Computed replacements in a nanobody against a putative archaeal ErpA protein

The target was the putative iron-sulfur cluster insertion protein ErpA from Archaea; the chain used may be one domain of it. The binder was a nanobody, a single antibody domain that contacts its target mainly through three variable loops. Both chains are numbered sequentially from their first residue.

Target sequence: MIEITDAAASELKQILESEKKSDHGLRIFAAGMGCSGVQYGLTLEKSPKSDDTVLESNGIKIFFNKDLQEDIDEFKIDYIDNDHGKGFIIDNPNARCGSGCGSCG

Starting binder sequence: QVQLQESGGGLVQAGGSLRLSCAASGSTYRINSMGWYRQAPGKQRELVAVIRGGRANYADSVKGRFTISRDNAKNTVYLQMDSLRPEDTAVYYCNAAVGPRVPLHYWGQGTQVTVSS

Every structure and every effect on binding reported here was computed by a model; these are reasonable estimates, and none was measured.

The site on the target was a largely nonpolar sheet surface, with strand residues Phe29, Ala31, Gly41 to Leu44 and Gly85 to Ile90, bordered by Ile15 and Glu19 on a helix. Lys86 and Glu19 added charge at its edges. In the starting binder, the third loop supplied most of the contacts. Val102 and Leu104 lay against nonpolar target residues, Tyr106 hydrogen-bonded to the target's Glu19, and His105 paired its backbone with that of the target's Leu42. From the framework, Tyr37 reached the backbone of the target's Ala31, and Trp107 contacted Phe29 and Thr43. Each candidate below altered the best design found up to that point, called the running best.

The first candidate carried tryptophan in place of Leu104 and lysine in place of Tyr106, both in the third loop. Swapping in this pair was predicted to leave the binder a much weaker binder of the target, so the starting design was kept. Leu104 had packed against the target's Ile15, Leu42, Thr43 and Leu44, and Tyr106 had contacted Glu19. Neither new side chain was placed reliably. Lysine's charge could suit Glu19, but it lacks tyrosine's ring; the pair does not show which replacement did the harm.

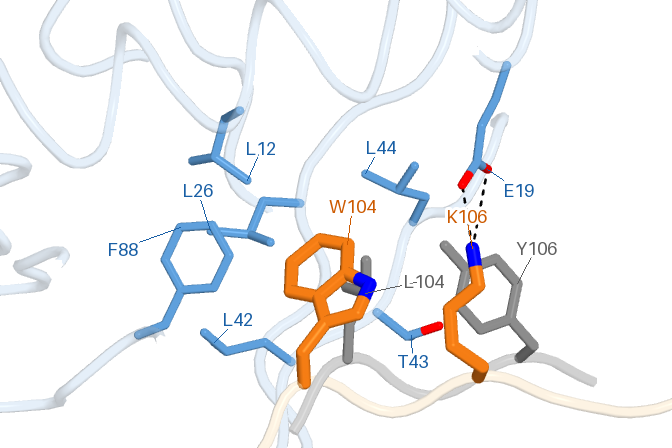
Close-up of tryptophan in place of Leu104 and lysine in place of Tyr106, with old side chains gray, new ones orange and target residues, including Glu19, Leu42 and Phe88, blue. Only one of the repeated predictions is pictured each time, with dashes for its possible hydrogen bonds; the text goes by what most predictions agree on, which may be fewer bonds.

The next candidate combined phenylalanine in place of Pro100 with lysine in place of Pro103. The variant showed essentially unchanged predicted binding to the target, and the starting design stayed the running best. Pro100 had packed on the target's Lys86, whereas Phe100 made only slight contact with His84 and Lys86. Lys103 gained a backbone hydrogen bond with the target's Leu42, where Pro103 had made only marginal contact. The gain and the loss may have offset each other.

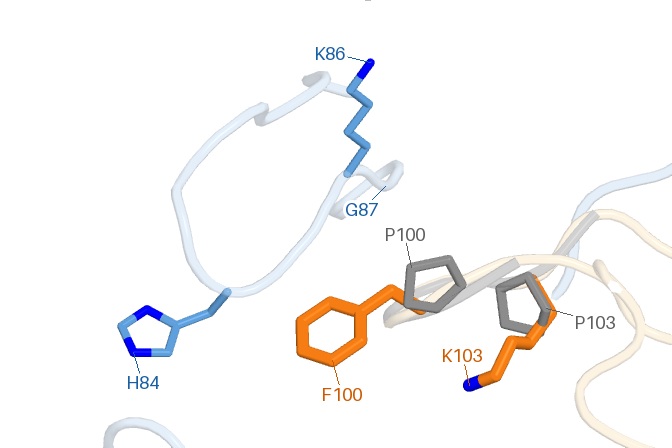
Close-up of phenylalanine in place of Pro100 and lysine in place of Pro103, with the target's His84, Lys86 and Gly87.

Phenylalanine in place of Pro100 was then paired with glycine in place of Val102. Note: this pair was expected to strengthen the complex with the target, and it became the running best. Phe100 now packed on the target's Ile80 and Gly85 and formed a backbone hydrogen bond with Lys86. Gly102 gave up Val102's nonpolar contacts and its backbone bond with Phe88. The binder also shifted, bringing Tyr29 of the first loop to the target's Glu11, Ile15 and Tyr79. The new aromatic contacts may have outweighed what was lost, but the two replacements were not separated.

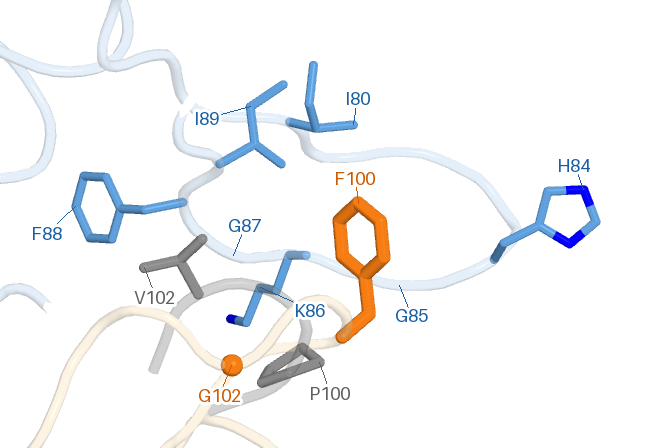
Close-up of phenylalanine in place of Pro100 and glycine in place of Val102, with target residues including Ile80, Gly85, Lys86 and Phe88.

A single replacement followed, alanine in place of Tyr106. The variant looked like a much worse binder than the running best in the prediction, and it was not carried forward. Tyr106 had both packed on and hydrogen-bonded to the target's Glu19; Ala106 had no dependable modelled position. Alanine has neither a ring nor a polar side-chain group, which probably explains the loss.

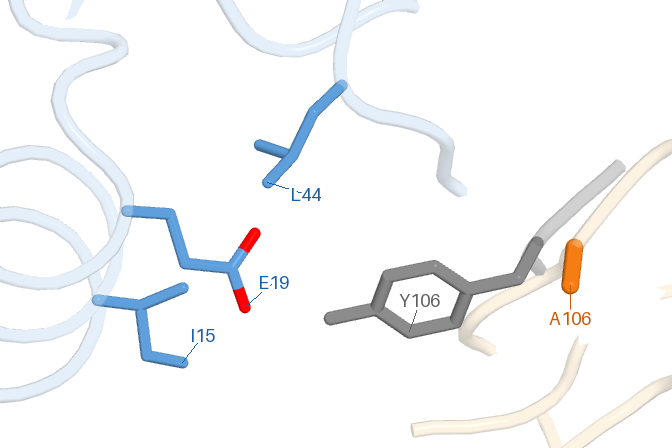
Close-up of alanine in place of Tyr106, with the target's Ile15, Glu19 and Leu44.

Serine in place of Arg55, in the second loop, was tried with phenylalanine in place of Arg101. Swapping in this pair was predicted to leave the binder a much weaker binder of the target, and the running best stood. The Arg55 side chain had hydrogen-bonded to the backbone of the target's Gly105, a contact Ser55 did not keep. Phe101 left Ile89 for a nonpolar group including the target's Leu12, Leu26, Leu42 and Phe88, and the whole binder took a different pose. An exposed aromatic side chain may have drawn the loop towards that patch, though the share of each replacement is unknown.

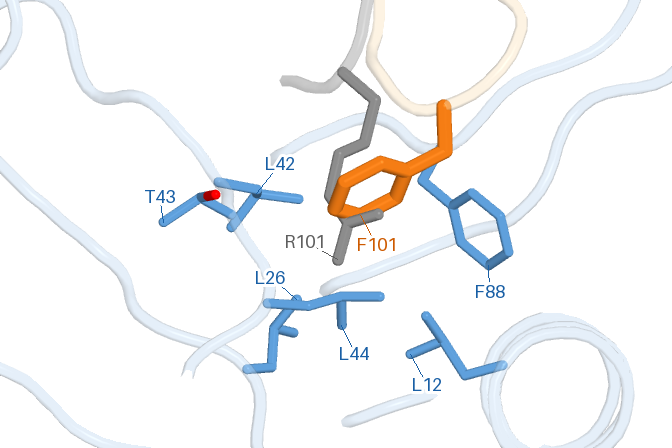
Close-up of phenylalanine in place of Arg101, the old binder laid onto the new pose, with the target's Leu12, Leu26, Leu42, Thr43, Leu44 and Phe88.

The next candidate put asparagine in place of Tyr106. The variant showed greatly reduced predicted binding to the target, and the running best was retained. The established contacts with the target's Glu19 were again replaced by an uncertain placement. Asparagine can hydrogen-bond but is smaller and has no aromatic ring, so polarity alone was probably not enough here.

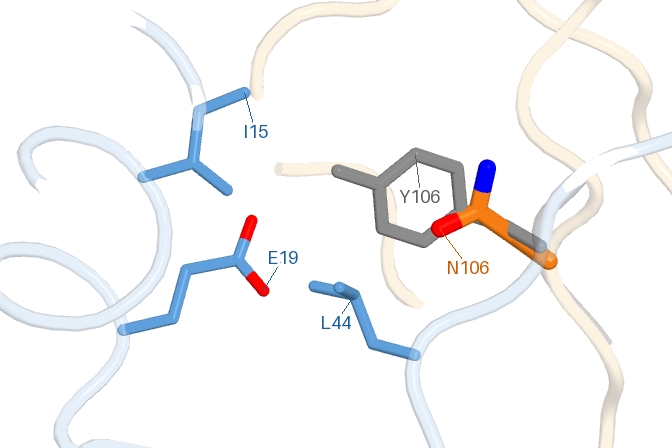
Close-up of asparagine in place of Tyr106, with the target's Ile15, Glu19 and Leu44.

Aspartate in place of Pro103 was combined with arginine in place of His105. Note: this pair was expected to weaken the complex with the target, and it was set aside. Both positions kept their backbone hydrogen bonds with the target's Leu42, and Asp103 added a bond to the backbone of Ile90. However, Asp103 no longer packed on Leu42 and Phe88, and Arg105 lost His105's packing on Gly41. Placing charge against a mostly nonpolar surface may have cost more than the added bond returned; the two effects cannot be divided.

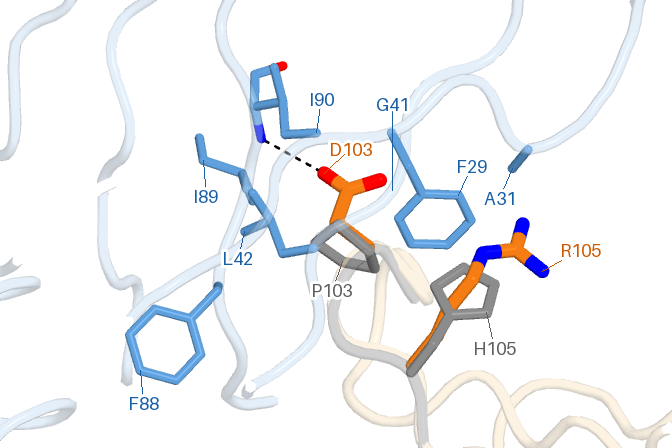
Close-up of aspartate in place of Pro103 and arginine in place of His105, with target residues including Phe29, Gly41, Leu42 and Ile90.

The following candidate had leucine in place of Phe100 and isoleucine in place of Tyr106. The variant looked like a much worse binder than the running best in the prediction, which therefore remained in use. Phe100 had contacted the target's Ile80 and Gly85, and Tyr106 had contacted Glu19; neither replacement settled into a trustworthy position. Both exchanges removed an aromatic ring, and isoleucine also removed the polar group facing Glu19, but the loss cannot be assigned to one of them.

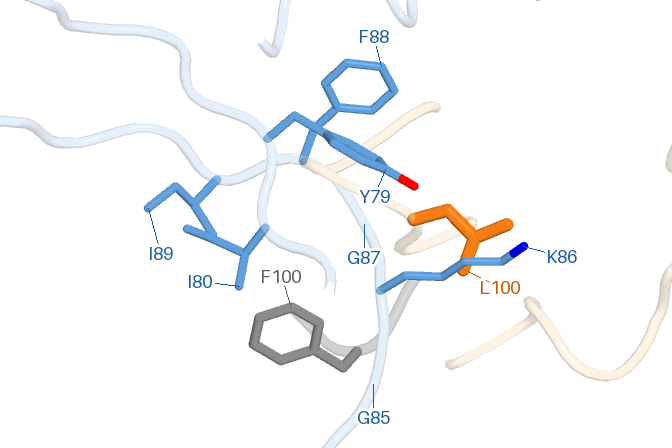
Close-up of leucine in place of Phe100, laid onto the earlier design's pose, with target residues including Ile80, Gly85, Lys86 and Ile89.

Lysine in place of Gly99 was tested alone. Swapping in this lysine was predicted to leave the binder a much weaker binder of the target, and glycine was kept. Gly99 had only grazed the target's Lys86 and Gly87, and Lys99 could not be placed with confidence. A long, positively charged side chain beside the target's own lysine was probably unfavorable.

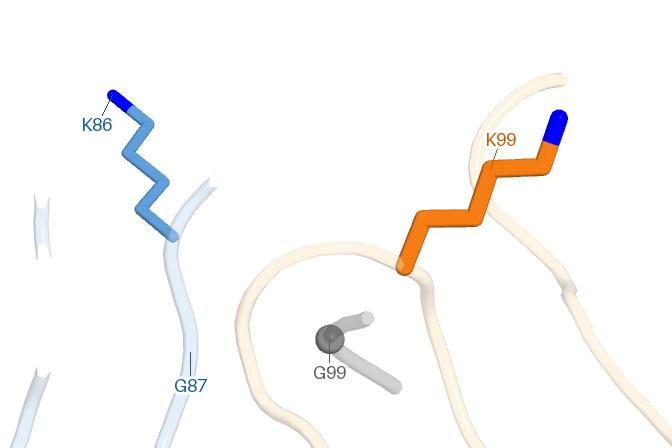
Close-up of lysine in place of Gly99, with the target's Lys86 and Gly87.

Another single replacement set phenylalanine in place of Leu104. The variant showed reduced predicted binding to the target, and leucine was retained. Phe104 kept contact with the target's Leu42 and Phe88 and added Leu44. Meanwhile, the binder's Tyr29 lost Ile15 and its Pro103 lost Leu42. The bulkier ring may have gained its contact at the expense of its neighbors.

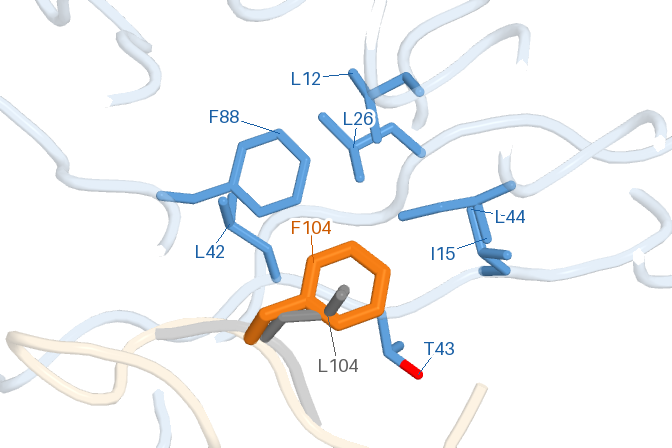
Close-up of phenylalanine in place of Leu104, with target residues including Ile15, Leu42, Leu44 and Phe88.

In the first loop, tryptophan was placed at Thr28. Note: tryptophan in place of Thr28 was expected to weaken the complex with the target severely, and the running best did not change. Thr28 had lightly touched the target's Lys86; Trp28 packed on Ile15 instead, while neighboring Tyr29 lost its contact with Gly87. The large side chain may have disturbed that neighbor, although so small a change in contacts does not fully explain so large a drop.

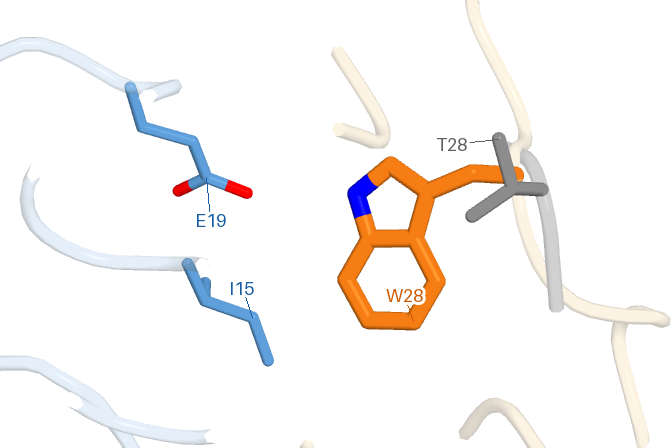
Close-up of tryptophan in place of Thr28, with the target's Ile15 and Glu19.

Tryptophan in place of Arg101 came next. The variant looked like a much worse binder than the running best in the prediction, and arginine stayed. Arg101 had packed on the target's Ile89. Trp101 instead met Leu26, Leu42, Thr43, Leu44 and Phe88, while the binder shifted and Tyr29 lost its contacts with Glu11, Tyr79 and Lys86. A large aromatic side chain probably favored the nonpolar patch over the original arrangement.

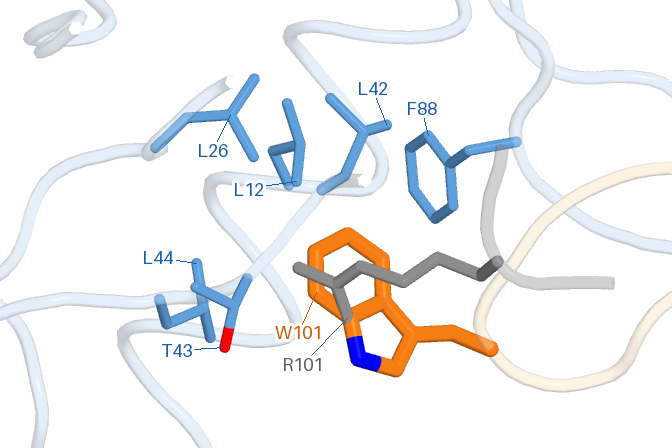
Close-up of tryptophan in place of Arg101, the old binder laid onto the new pose, with target residues including Leu26, Leu42, Leu44 and Phe88.

Tyrosine in place of Phe100 was paired with valine in place of Leu104. Swapping in this pair was predicted to leave the binder a much weaker binder of the target, so neither was adopted. Phe100 had held the target's Ile80 and Gly85, and Leu104 had packed on Leu42 and Phe88; both new residues were poorly defined in the model. Valine is shorter than leucine and may fill less of the nonpolar site, but tyrosine's contribution is unresolved.

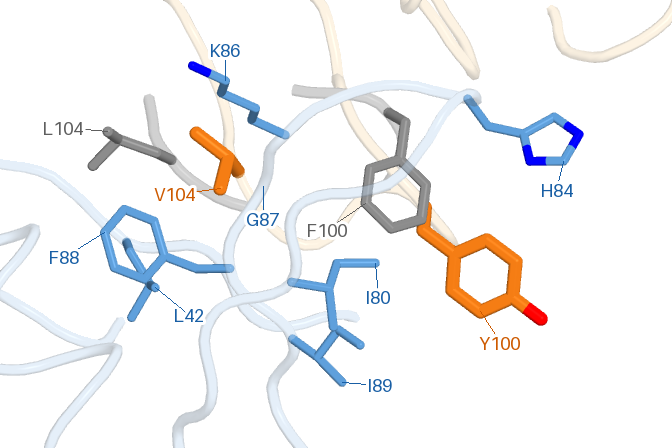
Close-up of tyrosine in place of Phe100 and valine in place of Leu104, with target residues including Leu42, Ile80, Lys86 and Phe88.

The next candidate combined isoleucine in place of Thr28 with tryptophan in place of Gly99. The variant showed greatly reduced predicted binding to the target, leaving the running best as before. Both original residues had made only light contact around the target's Lys86, and neither replacement had a reliable position. Bulk at the close-fitting Gly99 may have been a problem, though the pair leaves this open.

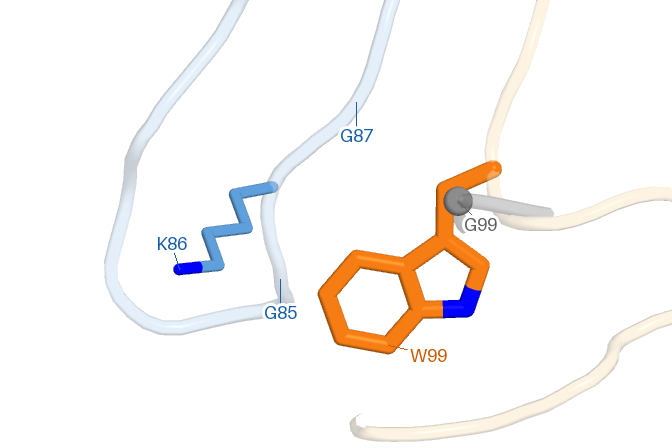
Close-up of tryptophan in place of Gly99, laid onto the earlier design's pose, with the target's Gly85, Lys86 and Gly87.

Isoleucine in place of Pro103 was then examined alone. Note: this replacement was expected to strengthen the complex with the target, and it was carried forward. Ile103 kept the backbone hydrogen bond with the target's Leu42 and the packing on Leu42, Phe88 and Ile90, while Tyr29 lost contact with Tyr79 and Gly87. The listed contacts do not account for the gain; a nonpolar side chain does at least suit these nonpolar neighbors.

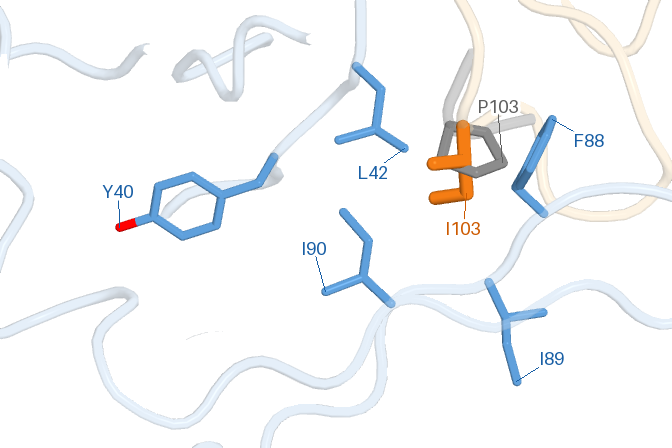
Close-up of isoleucine in place of Pro103, with the target's Tyr40, Leu42, Phe88, Ile89 and Ile90.

Glycine in place of Tyr29 was combined with leucine in place of Val98. The variant looked like a better binder than the running best in the prediction and took its place. Tyr29 had hydrogen-bonded to the target's Glu11 and packed on Ile15; Gly29 made no lasting contact. Position 98 did not contact the target before or after, and the binder's Gln1 lost its packing on Glu19. The contacts therefore offer no explanation for the gain, nor do they show which replacement produced it.

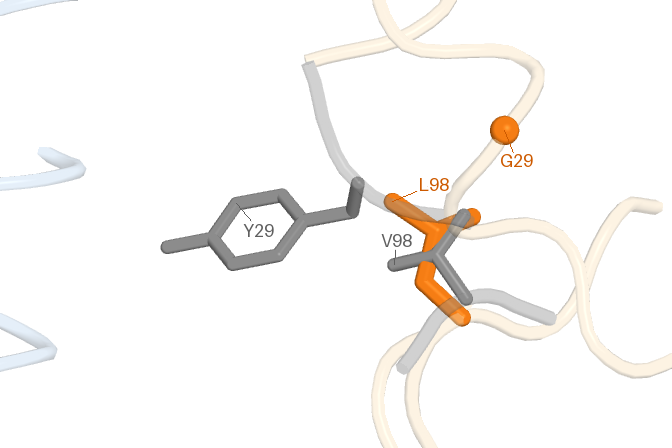
Close-up of glycine in place of Tyr29 and leucine in place of Val98, the old binder laid onto the new pose, with no target residue close enough to be drawn.

Glutamate in place of Arg52, in the second loop, was tried with arginine in place of Leu104. Swapping in this pair was predicted to leave the binder a much weaker binder of the target, and it was dropped. Arg52 had no stable target contact, whereas Leu104 packed on the target's Leu42 and Phe88. Neither new residue was confidently located. Arginine's charge is a poor match for that nonpolar site, a likely but unisolated cause.

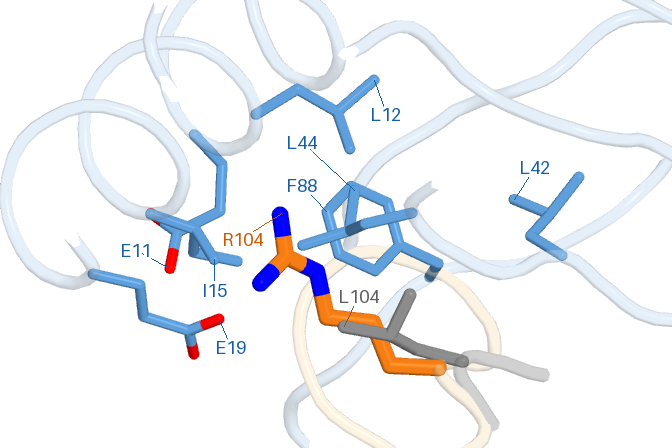
Close-up of arginine in place of Leu104, laid onto the earlier design's pose, with target residues including Glu11, Glu19, Leu42 and Phe88.

Lysine in place of Arg101 gave a different comparison at that position. The variant showed essentially unchanged predicted binding to the target, and the running best was kept. Both residues touched the target's Phe88 and Ile89 only lightly. Lysine preserves arginine's positive charge and flexible length, which may be why the exchange was tolerated.

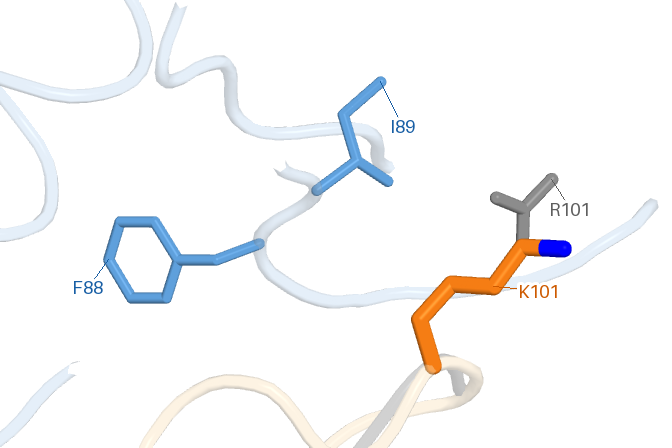
Close-up of lysine in place of Arg101, with the target's Phe88 and Ile89.

Asparagine in place of Arg52 was paired with asparagine in place of Tyr106. Note: this pair was expected to weaken the complex with the target severely, and it was not adopted. Position 52 lacked a stable target contact in either form. Asn106 lost both the packing on and the hydrogen bond to the target's Glu19, although Gln1 regained packing there. The lost tyrosine contacts are a plausible cause, consistent with asparagine's earlier result at this position.

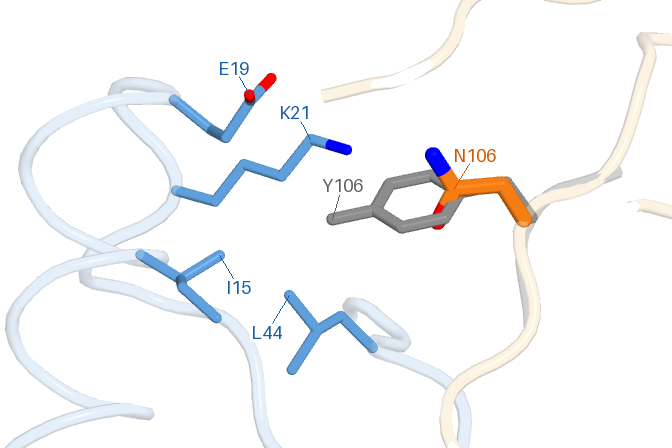
Close-up of asparagine in place of Tyr106, with the target's Ile15, Glu19, Lys21 and Leu44.

The overall best was the design with glycine at 29, leucine at 98, phenylalanine at 100, glycine at 102 and isoleucine at 103. It was predicted to bind far better than the starting binder, with a confidently modelled interface.

Final binder sequence: QVQLQESGGGLVQAGGSLRLSCAASGSTGRINSMGWYRQAPGKQRELVAVIRGGRANYADSVKGRFTISRDNAKNTVYLQMDSLRPEDTAVYYCNAALGFRGILHYWGQGTQVTVSS

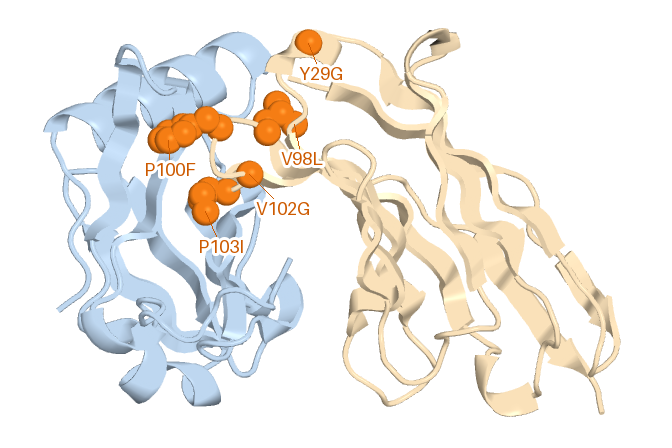
The whole final complex, with the target pale blue, the binder pale orange and the side chains that differ from the start shown as orange spheres.

For this target, the predictions favor a third loop that lies along the nonpolar strands and keeps a polar aromatic anchor at the helix. Tyr106 was the clearest requirement: alanine and asparagine each failed alone, and every pair that replaced it also fared much worse. Its ring and its hydrogen bond to the target's Glu19 appear to matter together. Leu104 should stay a medium-sized nonpolar residue against Leu42 and Phe88. Phenylalanine was worse there, and the pairs containing tryptophan, valine or arginine were much worse, though those pairs do not isolate position 104.

At position 100, phenylalanine suits the surface around the target's Ile80, Gly85 and Lys86, but its benefit appeared together with glycine at 102 and was absent when it was paired with lysine at 103. Isoleucine is favored at 103, beside Leu42, Phe88 and Ile90. Position 101 accepts arginine or lysine; tryptophan there should be avoided, and phenylalanine is suspect. Gly99 should remain small, since lysine alone was strongly unfavorable, and Thr28 should not become tryptophan.

His105 and the framework residues Tyr37 and Trp107 also support the final interface through contacts with the target's strands, but only His105 was varied, and only within a pair. The gain seen with glycine at 29 and leucine at 98 is best kept as a combination until the two are separated. Overall, the predictions favor nonpolar side chains over the strands, a tyrosine facing Glu19, and restraint with bulk or charge where the loop lies close to the target.